Q: The target is the TRAM domain of ribosomal protein uS12 methylthiotransferase RimO from Desulfosudis oleivorans.

Target sequence: AKRVGSREPVLVEEKAEDGLFFGRAWFQAPEVDGDVCFSGAGDYAPGDRVSVRITGASAYDLTGEAQ

Starting nanobody: EVKLVESGGGLVQPGGSLRLSCAASGRDFTIILDGWYRQTPGKQRDLVAGIDISGSIKYGDSVKGRFTISRDNTKNTVYLQMNSLKPEDTAVYYCAAVVKLFETGRMTLYWGQGTQVTVSS

The two are predicted to dock like this:
Amino acid sequence: AKRVGSREPVLVEEKAEDGLFFGRAWFQAPEVDGDVCFSGAGDYAPGDRVSVRITGASAYDLTGEAQ
Amino acid sequence: EVKLVESGGGLVQPGGSLRLSCAASGRDFTIILDGWYRQTPGKQRDLVAGIDISGSIKYGDSVKGRFTISRDNTKNTVYLQMNSLKPEDTAVYYCAAVVKLFETGRMTLYWGQGTQVTVSS
């Protein structure tokens, strides 16, 4: 099981605002992936893979901070 | 679609307080993260305070200890209590929310129209 505090690779899909990004994380099961909203100081682009520390989670959605 | 409605801005003297409110309305959405940004003329929009999906809070460095963010999930309303206001806090304050609409399944960033806060003697 996955939870807050873990570090997950996130595929960046969109820059929503300076310092705020949307992406996807894949856990061990293919049908169990998560949409991620994360913050970070880097200049990430769609297609980048970013390590994100998960700070919040619901059944379908994750929040985090880039590492 | 989601609409963010802000209130509470205005003119206040240094050392004073204001409380901003932002209510999110719409059909069948989940708030992922919401909070407040601010912008002064000629500068980039800066994070003031945010609350994520699990209730974790982040403040901008310049407002820590003076501003307090809170959220009432039953009303989809986020509040910003601003104490010990300084002239440097003068800015347009924007409510912002990342939501997921049930219909699209996508995260989308929404902004309020902004409310002016002016701290001046």
């Amino acid at each position: 099981a996955k939870r807050v505090g873990s570090r997950e690779p996130v595929l960046v899909e969109e820059k929503a605002e300076d310092g705020l990004f949307f992406g996807r994380a894949w856990f061990q099961a293919p049908e169990v992936d998560g949409d991620v909203c994360f913050s970070g100081a880097g200049d990430y682009a769609p297609g980048d893979r970013v390590s994100v520390r998960i700070t919040g989670a619901s059944a379908y959605d994750l929040t985090g901070e880039a590492q | 679609e989601v609409k963010l409605v802000e209130s509470g801005g205005g003119l206040v003297q240094p050392g004073g307080s204001l409380r901003l409110s932002c209510a999110a309305s719409g059909r069948d959405f989940t708030i992922i993260l919401d909070g407040w940004y601010r912008q002064t003329p000629g500068k980039q929009r800066d994070l003031v305070a945010g609350i994520d999906i699990s209730g974790s809070i982040k403040y901008g460095d310049s407002v820590k200890g003076r501003f307090t963010i809170s959220r009432d999930n039953t009303k989809n309303t986020v509040y910003l209590q601003m104490n010990s206001l300084k002239p440097e806090d003068t800015a347009v304050y924007y409510c912002a929310a990342v939501v997921k609409l049930f219909e699209t399944g996508r995260m989308t960033l929404y902004w309020g129209q902004g409310t002016q806060v002016t701290v001046s003697s």

A: Every structure and binding outcome here is a computed prediction, not a measurement.

Q: The first trial is S54G+I57T. Binder Ser54 rests on target Gly56 and hydrogen-bonds to the Ala57 backbone, while binder Ile57 makes no lasting contact. What happens?

A: The pair comes out ahead in the prediction and becomes the parent sequence. Gly54 only grazes target Gly56, Thr57 stays unengaged, and binder Leu33 gains contact with target Leu20. Glycine may let the loop settle better, though neither substitution is isolated.

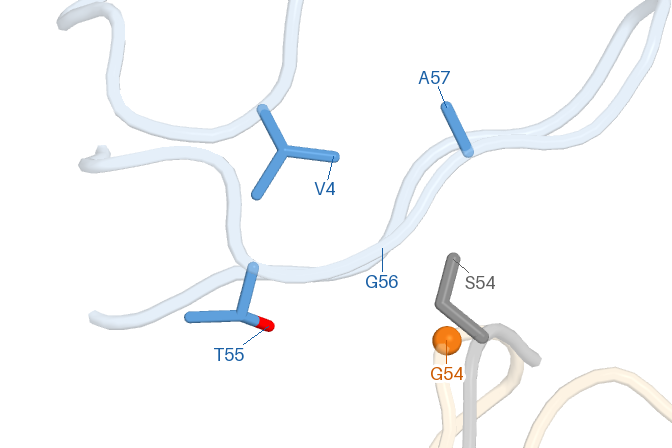
S54G near target Thr55, Gly56 and Ala57, with the old side chain gray, the new residue orange and target residues blue. These views use one predicted model apiece and draw its polar contacts as dashes; a bond that most other predictions lack is treated as absent in the text.

Q: What about D28G+D34N+M107L? Of these, only binder Met107 holds steady contacts, with target Phe22, Asp35, Val36, Cys37 and Asp61.

A: This is predicted to boost binding and is carried forward. Leu107 keeps target Phe22, Asp35 and Cys37, and binder Tyr37 now meets target Glu17. Gly28 and Asn34 remain unengaged, and the contacts don't reveal which substitution helps.

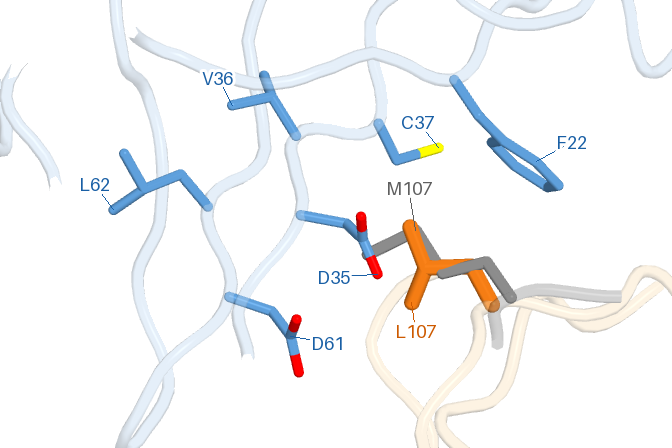
M107L among target Phe22, Asp35, Val36, Cys37 and Asp61.

Q: In G54N+K100R, Gly54 skims target Thr55 and Gly56, while Lys100 forms salt bridges with target Asp35 and Asp61 and hydrogen-bonds to the Asp33 backbone. How does it fare?

A: It falls far behind in the prediction. Asn54 bonds to the backbone of target Thr55. Arg100 keeps both bridges and touches target Tyr60, but loses the Asp33 bond. Either larger side chain may fit less comfortably.

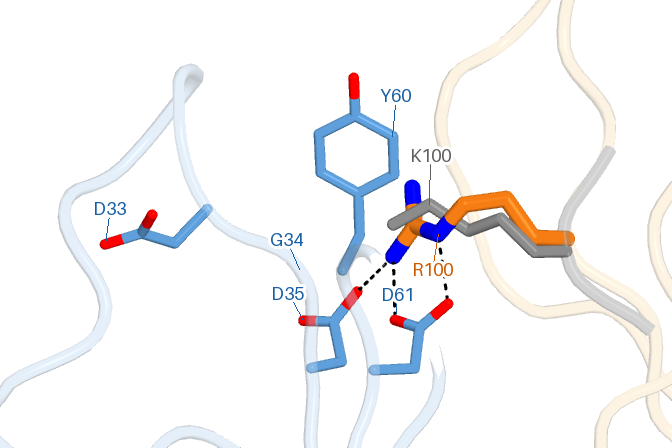
K100R beside target Asp33, Asp35, Tyr60 and Asp61.

Q: And I32N+S56D+L107Y? Ile32 lies against target Asp61 and Thr63, Ser56 brushes target Thr55, and Leu107 covers target Phe22, Asp35 and Cys37.

A: Predicted binding drops sharply, and no reliable complex emerges. Lost hydrophobic packing, added negative charge or tyrosine's bulk could each be responsible.

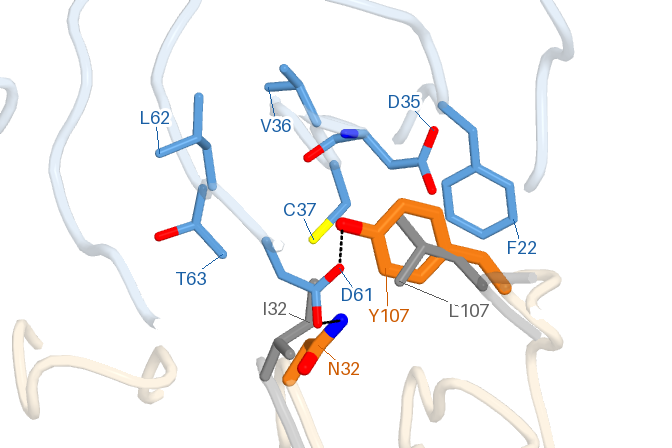
L107Y and I32N with target Phe22, Cys37, Asp61 and Thr63.

Q: R106K+L109K replaces Arg106, which grazes target Asp35, and Leu109, which rests on target Ala16. What follows?

A: The variant lands far behind in the prediction, with its placement uncertain. Position 106 keeps its charge, so lysine against the target's nonpolar alanine is the likelier problem.

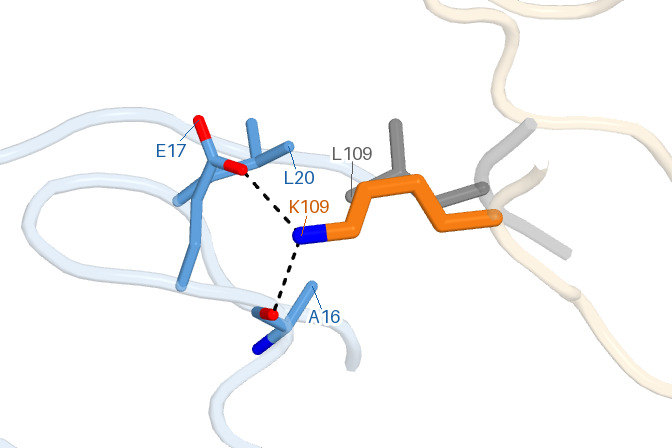
L109K near target Ala16, Glu17 and Leu20.

Q: How about I53V+K58L? Ile53 lies along target Gly56, Ala57 and Ser58, and binder Lys58 hydrogen-bonds to target Ser39.

A: The prediction is about level, so the parent sequence stays. Val53 retains target Gly56 and Ala57, and Leu58 hardly reaches target Ser39. That hydrogen bond appears dispensable.

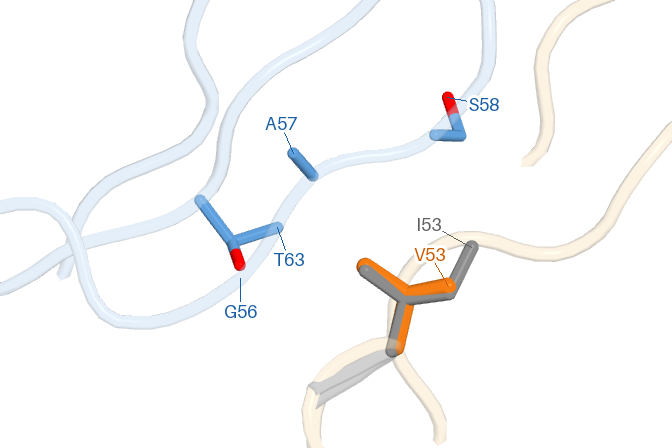
I53V beside target Gly56, Ala57 and Ser58.

Q: G105V+L107R alters Gly105, lightly touching target Asp35, and Leu107, on the target's Phe22 and Cys37 patch. What is the result?

A: It is predicted to diminish binding greatly, leaving no dependable arrangement. Despite nearby acids, arginine may put a charge where nonpolar packing is needed, and valine could also strain the loop.

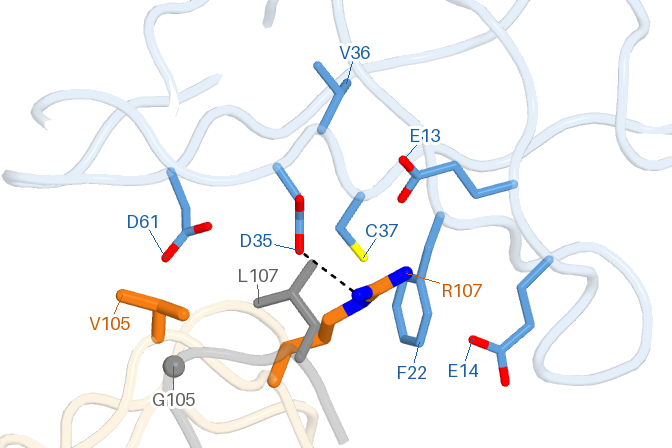
L107R and G105V with target Phe22, Asp35 and Cys37.

Q: What of T30S+S56T+L107M? Thr30 has no stable partner, Ser56 skims target Thr55, and Leu107 occupies that same patch.

A: Predicted binding hardly moves, and none is kept. Ser30 and Thr56 behave like their predecessors. Met107 regains target Val36 and Asp61, while binder Lys100 loses its packing on the latter and binder Ile53 shifts its contacts. Methionine and leucine seem similarly suitable.

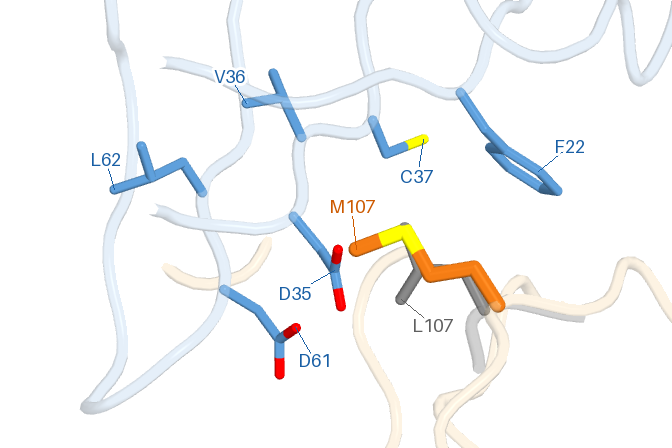
L107M among target Phe22, Val36, Cys37 and Asp61.

Q: I32N+K58Q changes Ile32, against target Asp61 and Thr63, and Lys58, bonded to target Ser39. Where does it land?

A: Far behind in the prediction. Asn32 hydrogen-bonds to target Asp61 but leaves Thr63, Gln58 only brushes target Ser39, and binder Leu107 loses target Cys37. Since losing the Ser39 bond is tolerated in I53V+K58L, a polar residue at 32 is the stronger suspect.

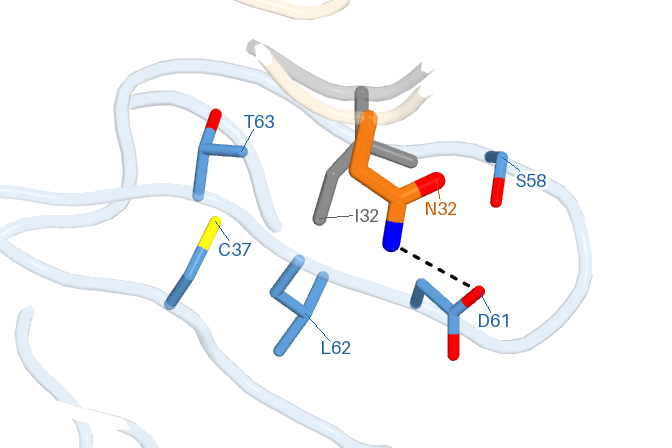
I32N near target Cys37, Asp61 and Thr63.

Q: And D52P+L107R? Asp52 hydrogen-bonds to target Thr55 and Thr63, and Leu107 sits on target Phe22, Asp35 and Cys37.

A: A large loss of binding is predicted, without a trustworthy structure. Proline cannot supply aspartate's hydrogen bonds, but Arg107 is also present in an earlier large loss, so proline's share is unclear.

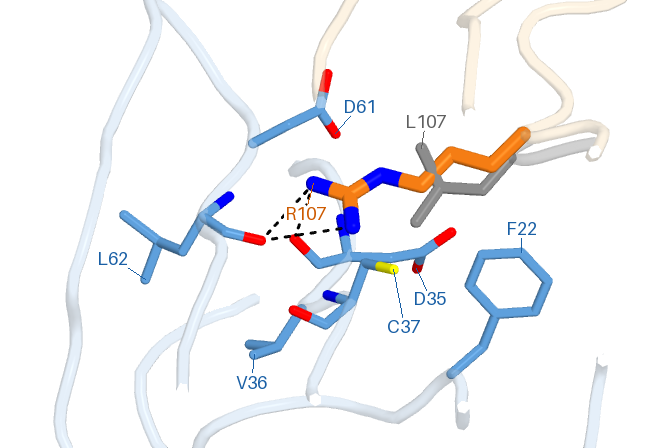
L107R beside target Phe22, Asp35 and Cys37.

Q: D52L+I53G replaces that same aspartate and Ile53, which covers target Gly56 through Ser58. What does it do?

A: It trails the parent sequence badly in the prediction, and its contacts cannot be assigned. Removing hydrogen-bonding groups and neighboring packing together probably loosens this loop's hold.

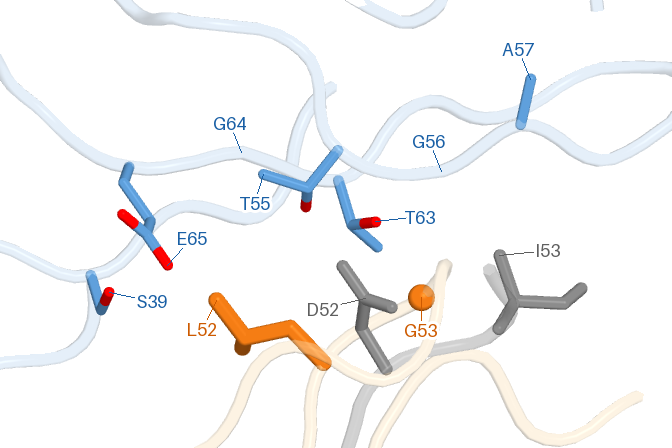
D52L and I53G with target Thr55, Gly56, Ala57 and Thr63.

Q: What about L33V+V98K+G105L? Leu33 touches target Leu20, Val98 meets target Phe22 and Cys37, and Gly105 grazes target Asp35.

A: These are predicted to diminish binding severely, and the binder finds no convincing position. Burying lysine against a hydrophobic patch is a plausible cause, though the other substitutions may contribute.

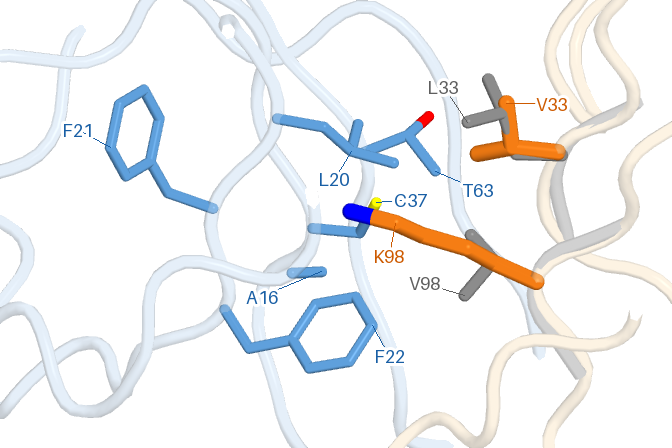
V98K and L33V laid onto the parent sequence's pose, near target Leu20, Phe22 and Cys37.

Q: In G54S+T108E, Gly54 skims target Thr55 and Gly56, and Thr108 skims target Phe22. How does it compare?

A: It comes out behind in the prediction. Both new residues still touch only lightly, so the contacts explain little. Glutamate may be unwelcome near an acidic target, or glycine may suit the loop better.

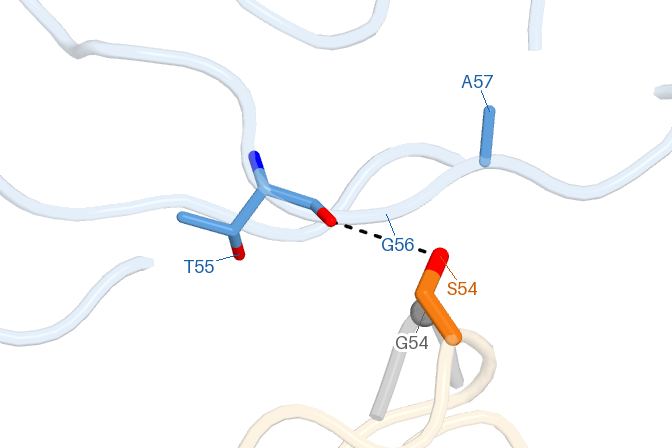
G54S beside target Thr55, Gly56 and Ala57.

Q: And I53L+G54T+S56N? Ile53 spans target Gly56 through Ser58, while binder Gly54 and Ser56 both brush target Thr55.

A: Predicted binding diminishes. Leu53 trades target Ser58 for Thr63, and binder Thr54 and Asn56 both hydrogen-bond to the backbone of target Thr55. These bonds may not repay the loss of glycine's flexibility, consistent with the asparagine and serine variants at 54.

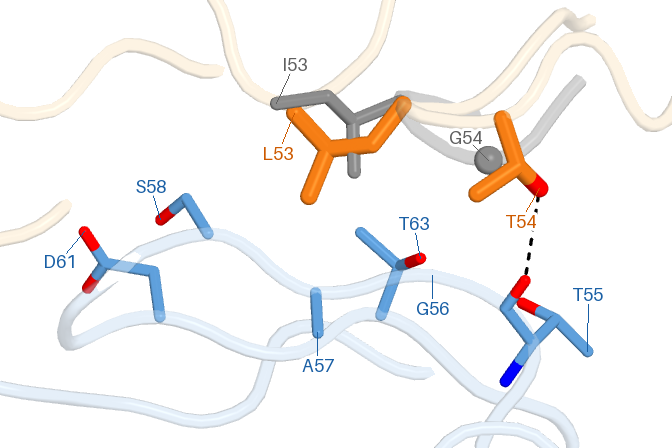
I53L and G54T with target Thr55, Gly56, Ser58 and Thr63.

Q: I32L+K58F replaces Ile32, on target Asp61 and Thr63, and Lys58, bonded to target Ser39. What happens?

A: This comes out ahead in the prediction and becomes the parent sequence. Leu32 keeps both partners, and Phe58 lies against target Ser39. Binder Tyr37 gains packing and a hydrogen bond to the backbone of target Asp18, although binder Asp46 now brings a like charge close to that residue. Better nonpolar fit may explain the gain, but neither substitution can take sole credit.

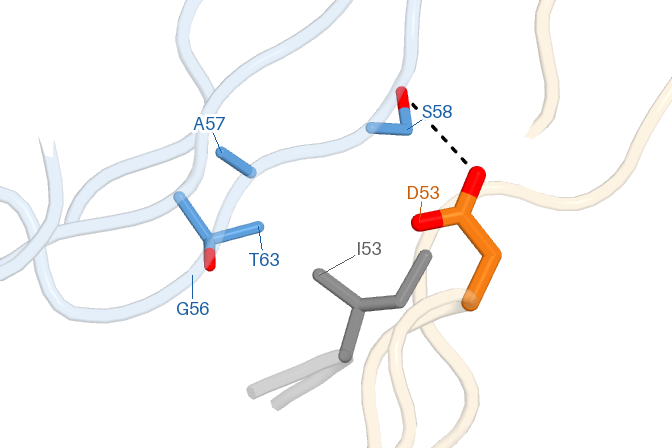
I53D near target Gly56, Ala57 and Ser58.

That close-up belongs to a separate trial, I53D+T108S, which precedes I32L+K58F and is compared with the earlier parent sequence. Ile53 lies along target Gly56 through Ser58, and Thr108 grazes target Phe22. The pair falls far behind in the prediction, with no reliable complex, probably because aspartate puts a charge on a nonpolar contact.

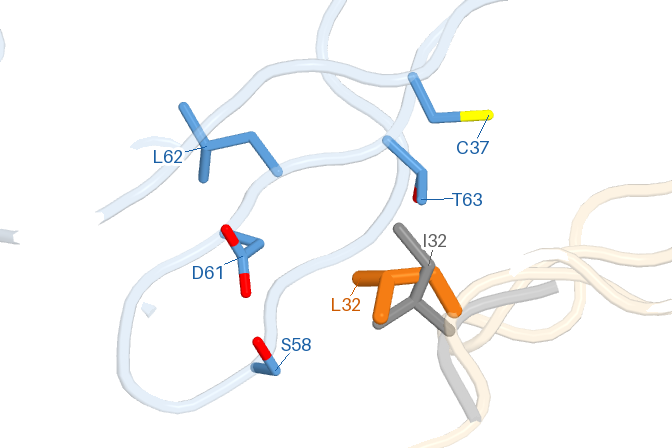
I32L beside target Asp61 and Thr63.

Q: With Leu32 and Phe58 in place, what does G105Y+L107M do? Gly105 brushes target Asp35, and Leu107 covers target Phe22, Asp35 and Cys37.

A: The prediction is essentially unchanged, and neither is kept. Tyr105 still only grazes target Asp35. Met107 adds target Val36 and Asp61, while binder Leu32 loses target Thr63, so the changes may offset each other.

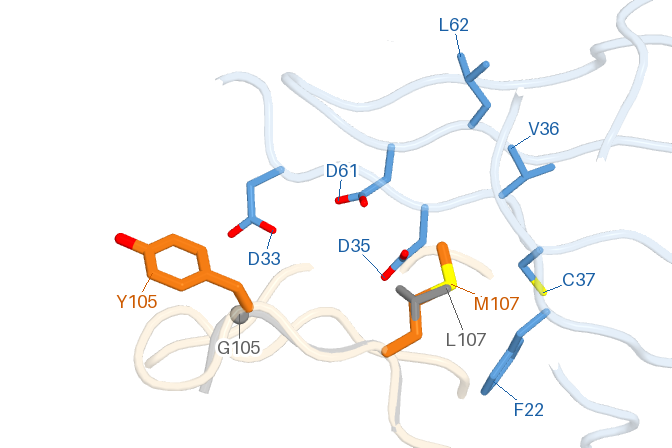
L107M and G105Y with target Phe22, Asp35, Val36 and Cys37.

Q: And I53V+S56Y? Ile53 lies along target Gly56 through Ser58, and binder Ser56 now rests on target Thr55.

A: It roughly ties in the prediction, so the parent sequence stands. Val53 gives up target Ser58, while Tyr56 keeps target Thr55 and hydrogen-bonds to Glu65. That bond may do little more than replace one with water.

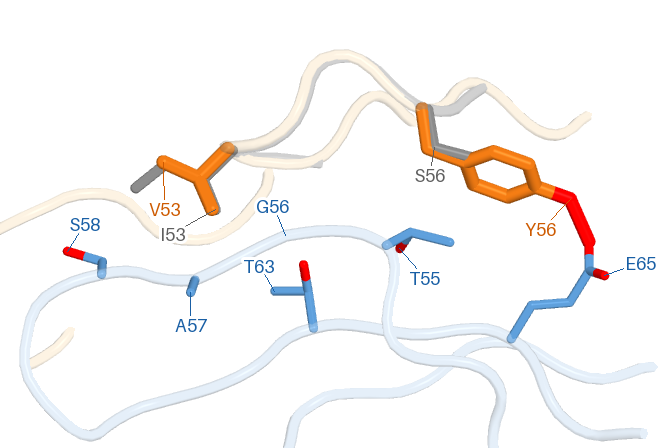
I53V and S56Y near target Thr55, Gly56, Ser58 and Glu65.

Q: Which design is best overall?

A: The one carrying D28G+I32L+D34N+S54G+I57T+K58F+M107L, which is far ahead of the start in the prediction and has a confidently modeled interface.

Final sequence: EVKLVESGGGLVQPGGSLRLSCAASGRGFTILLNGWYRQTPGKQRDLVAGIDIGGSTFYGDSVKGRFTISRDNTKNTVYLQMNSLKPEDTAVYYCAAVVKLFETGRLTLYWGQGTQVTVSS

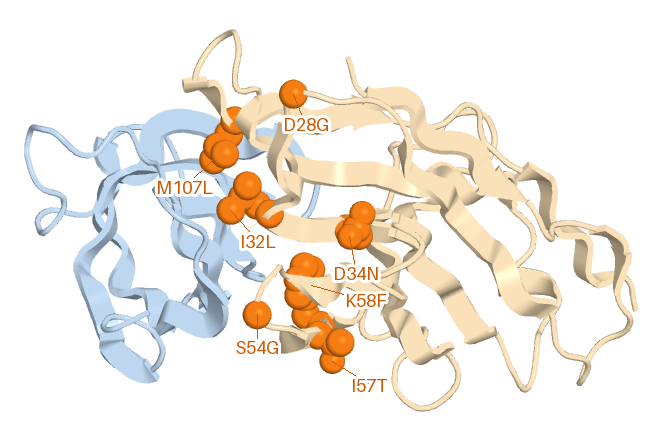
The whole final complex, with the target pale blue, the binder pale orange and side chains that differ from the start as orange spheres.

Q: What does this target want from a binder?

A: The predictions favor aliphatic packing supported by specific polar contacts. Binder Val98 and leucine or methionine at 107 cover target Phe22 and Cys37. Leucine or isoleucine at 32 meets target Asp61 and Thr63, and isoleucine or valine at 53 lies on target Gly56 and Ala57. Binder Leu33, Phe58 and Leu109 rest on target Leu20, Ser39 and Ala16 respectively, while framework Tyr37, Leu47 and Trp111 gather around target Glu17 and Asp18.

For polar contacts, they favor binder Asp52 bonding to target Thr55 and Thr63, and binder Lys100 bridging target Asp35 and Asp61. Glycine appears preferable at binder position 54.

They disfavor variants with charges at binder positions 53, 98, 107 or 109, asparagine at 32, or no aspartate at 52, although each of those substitutions comes with others. Extra hydrogen bonds alone do not ensure better predicted binding.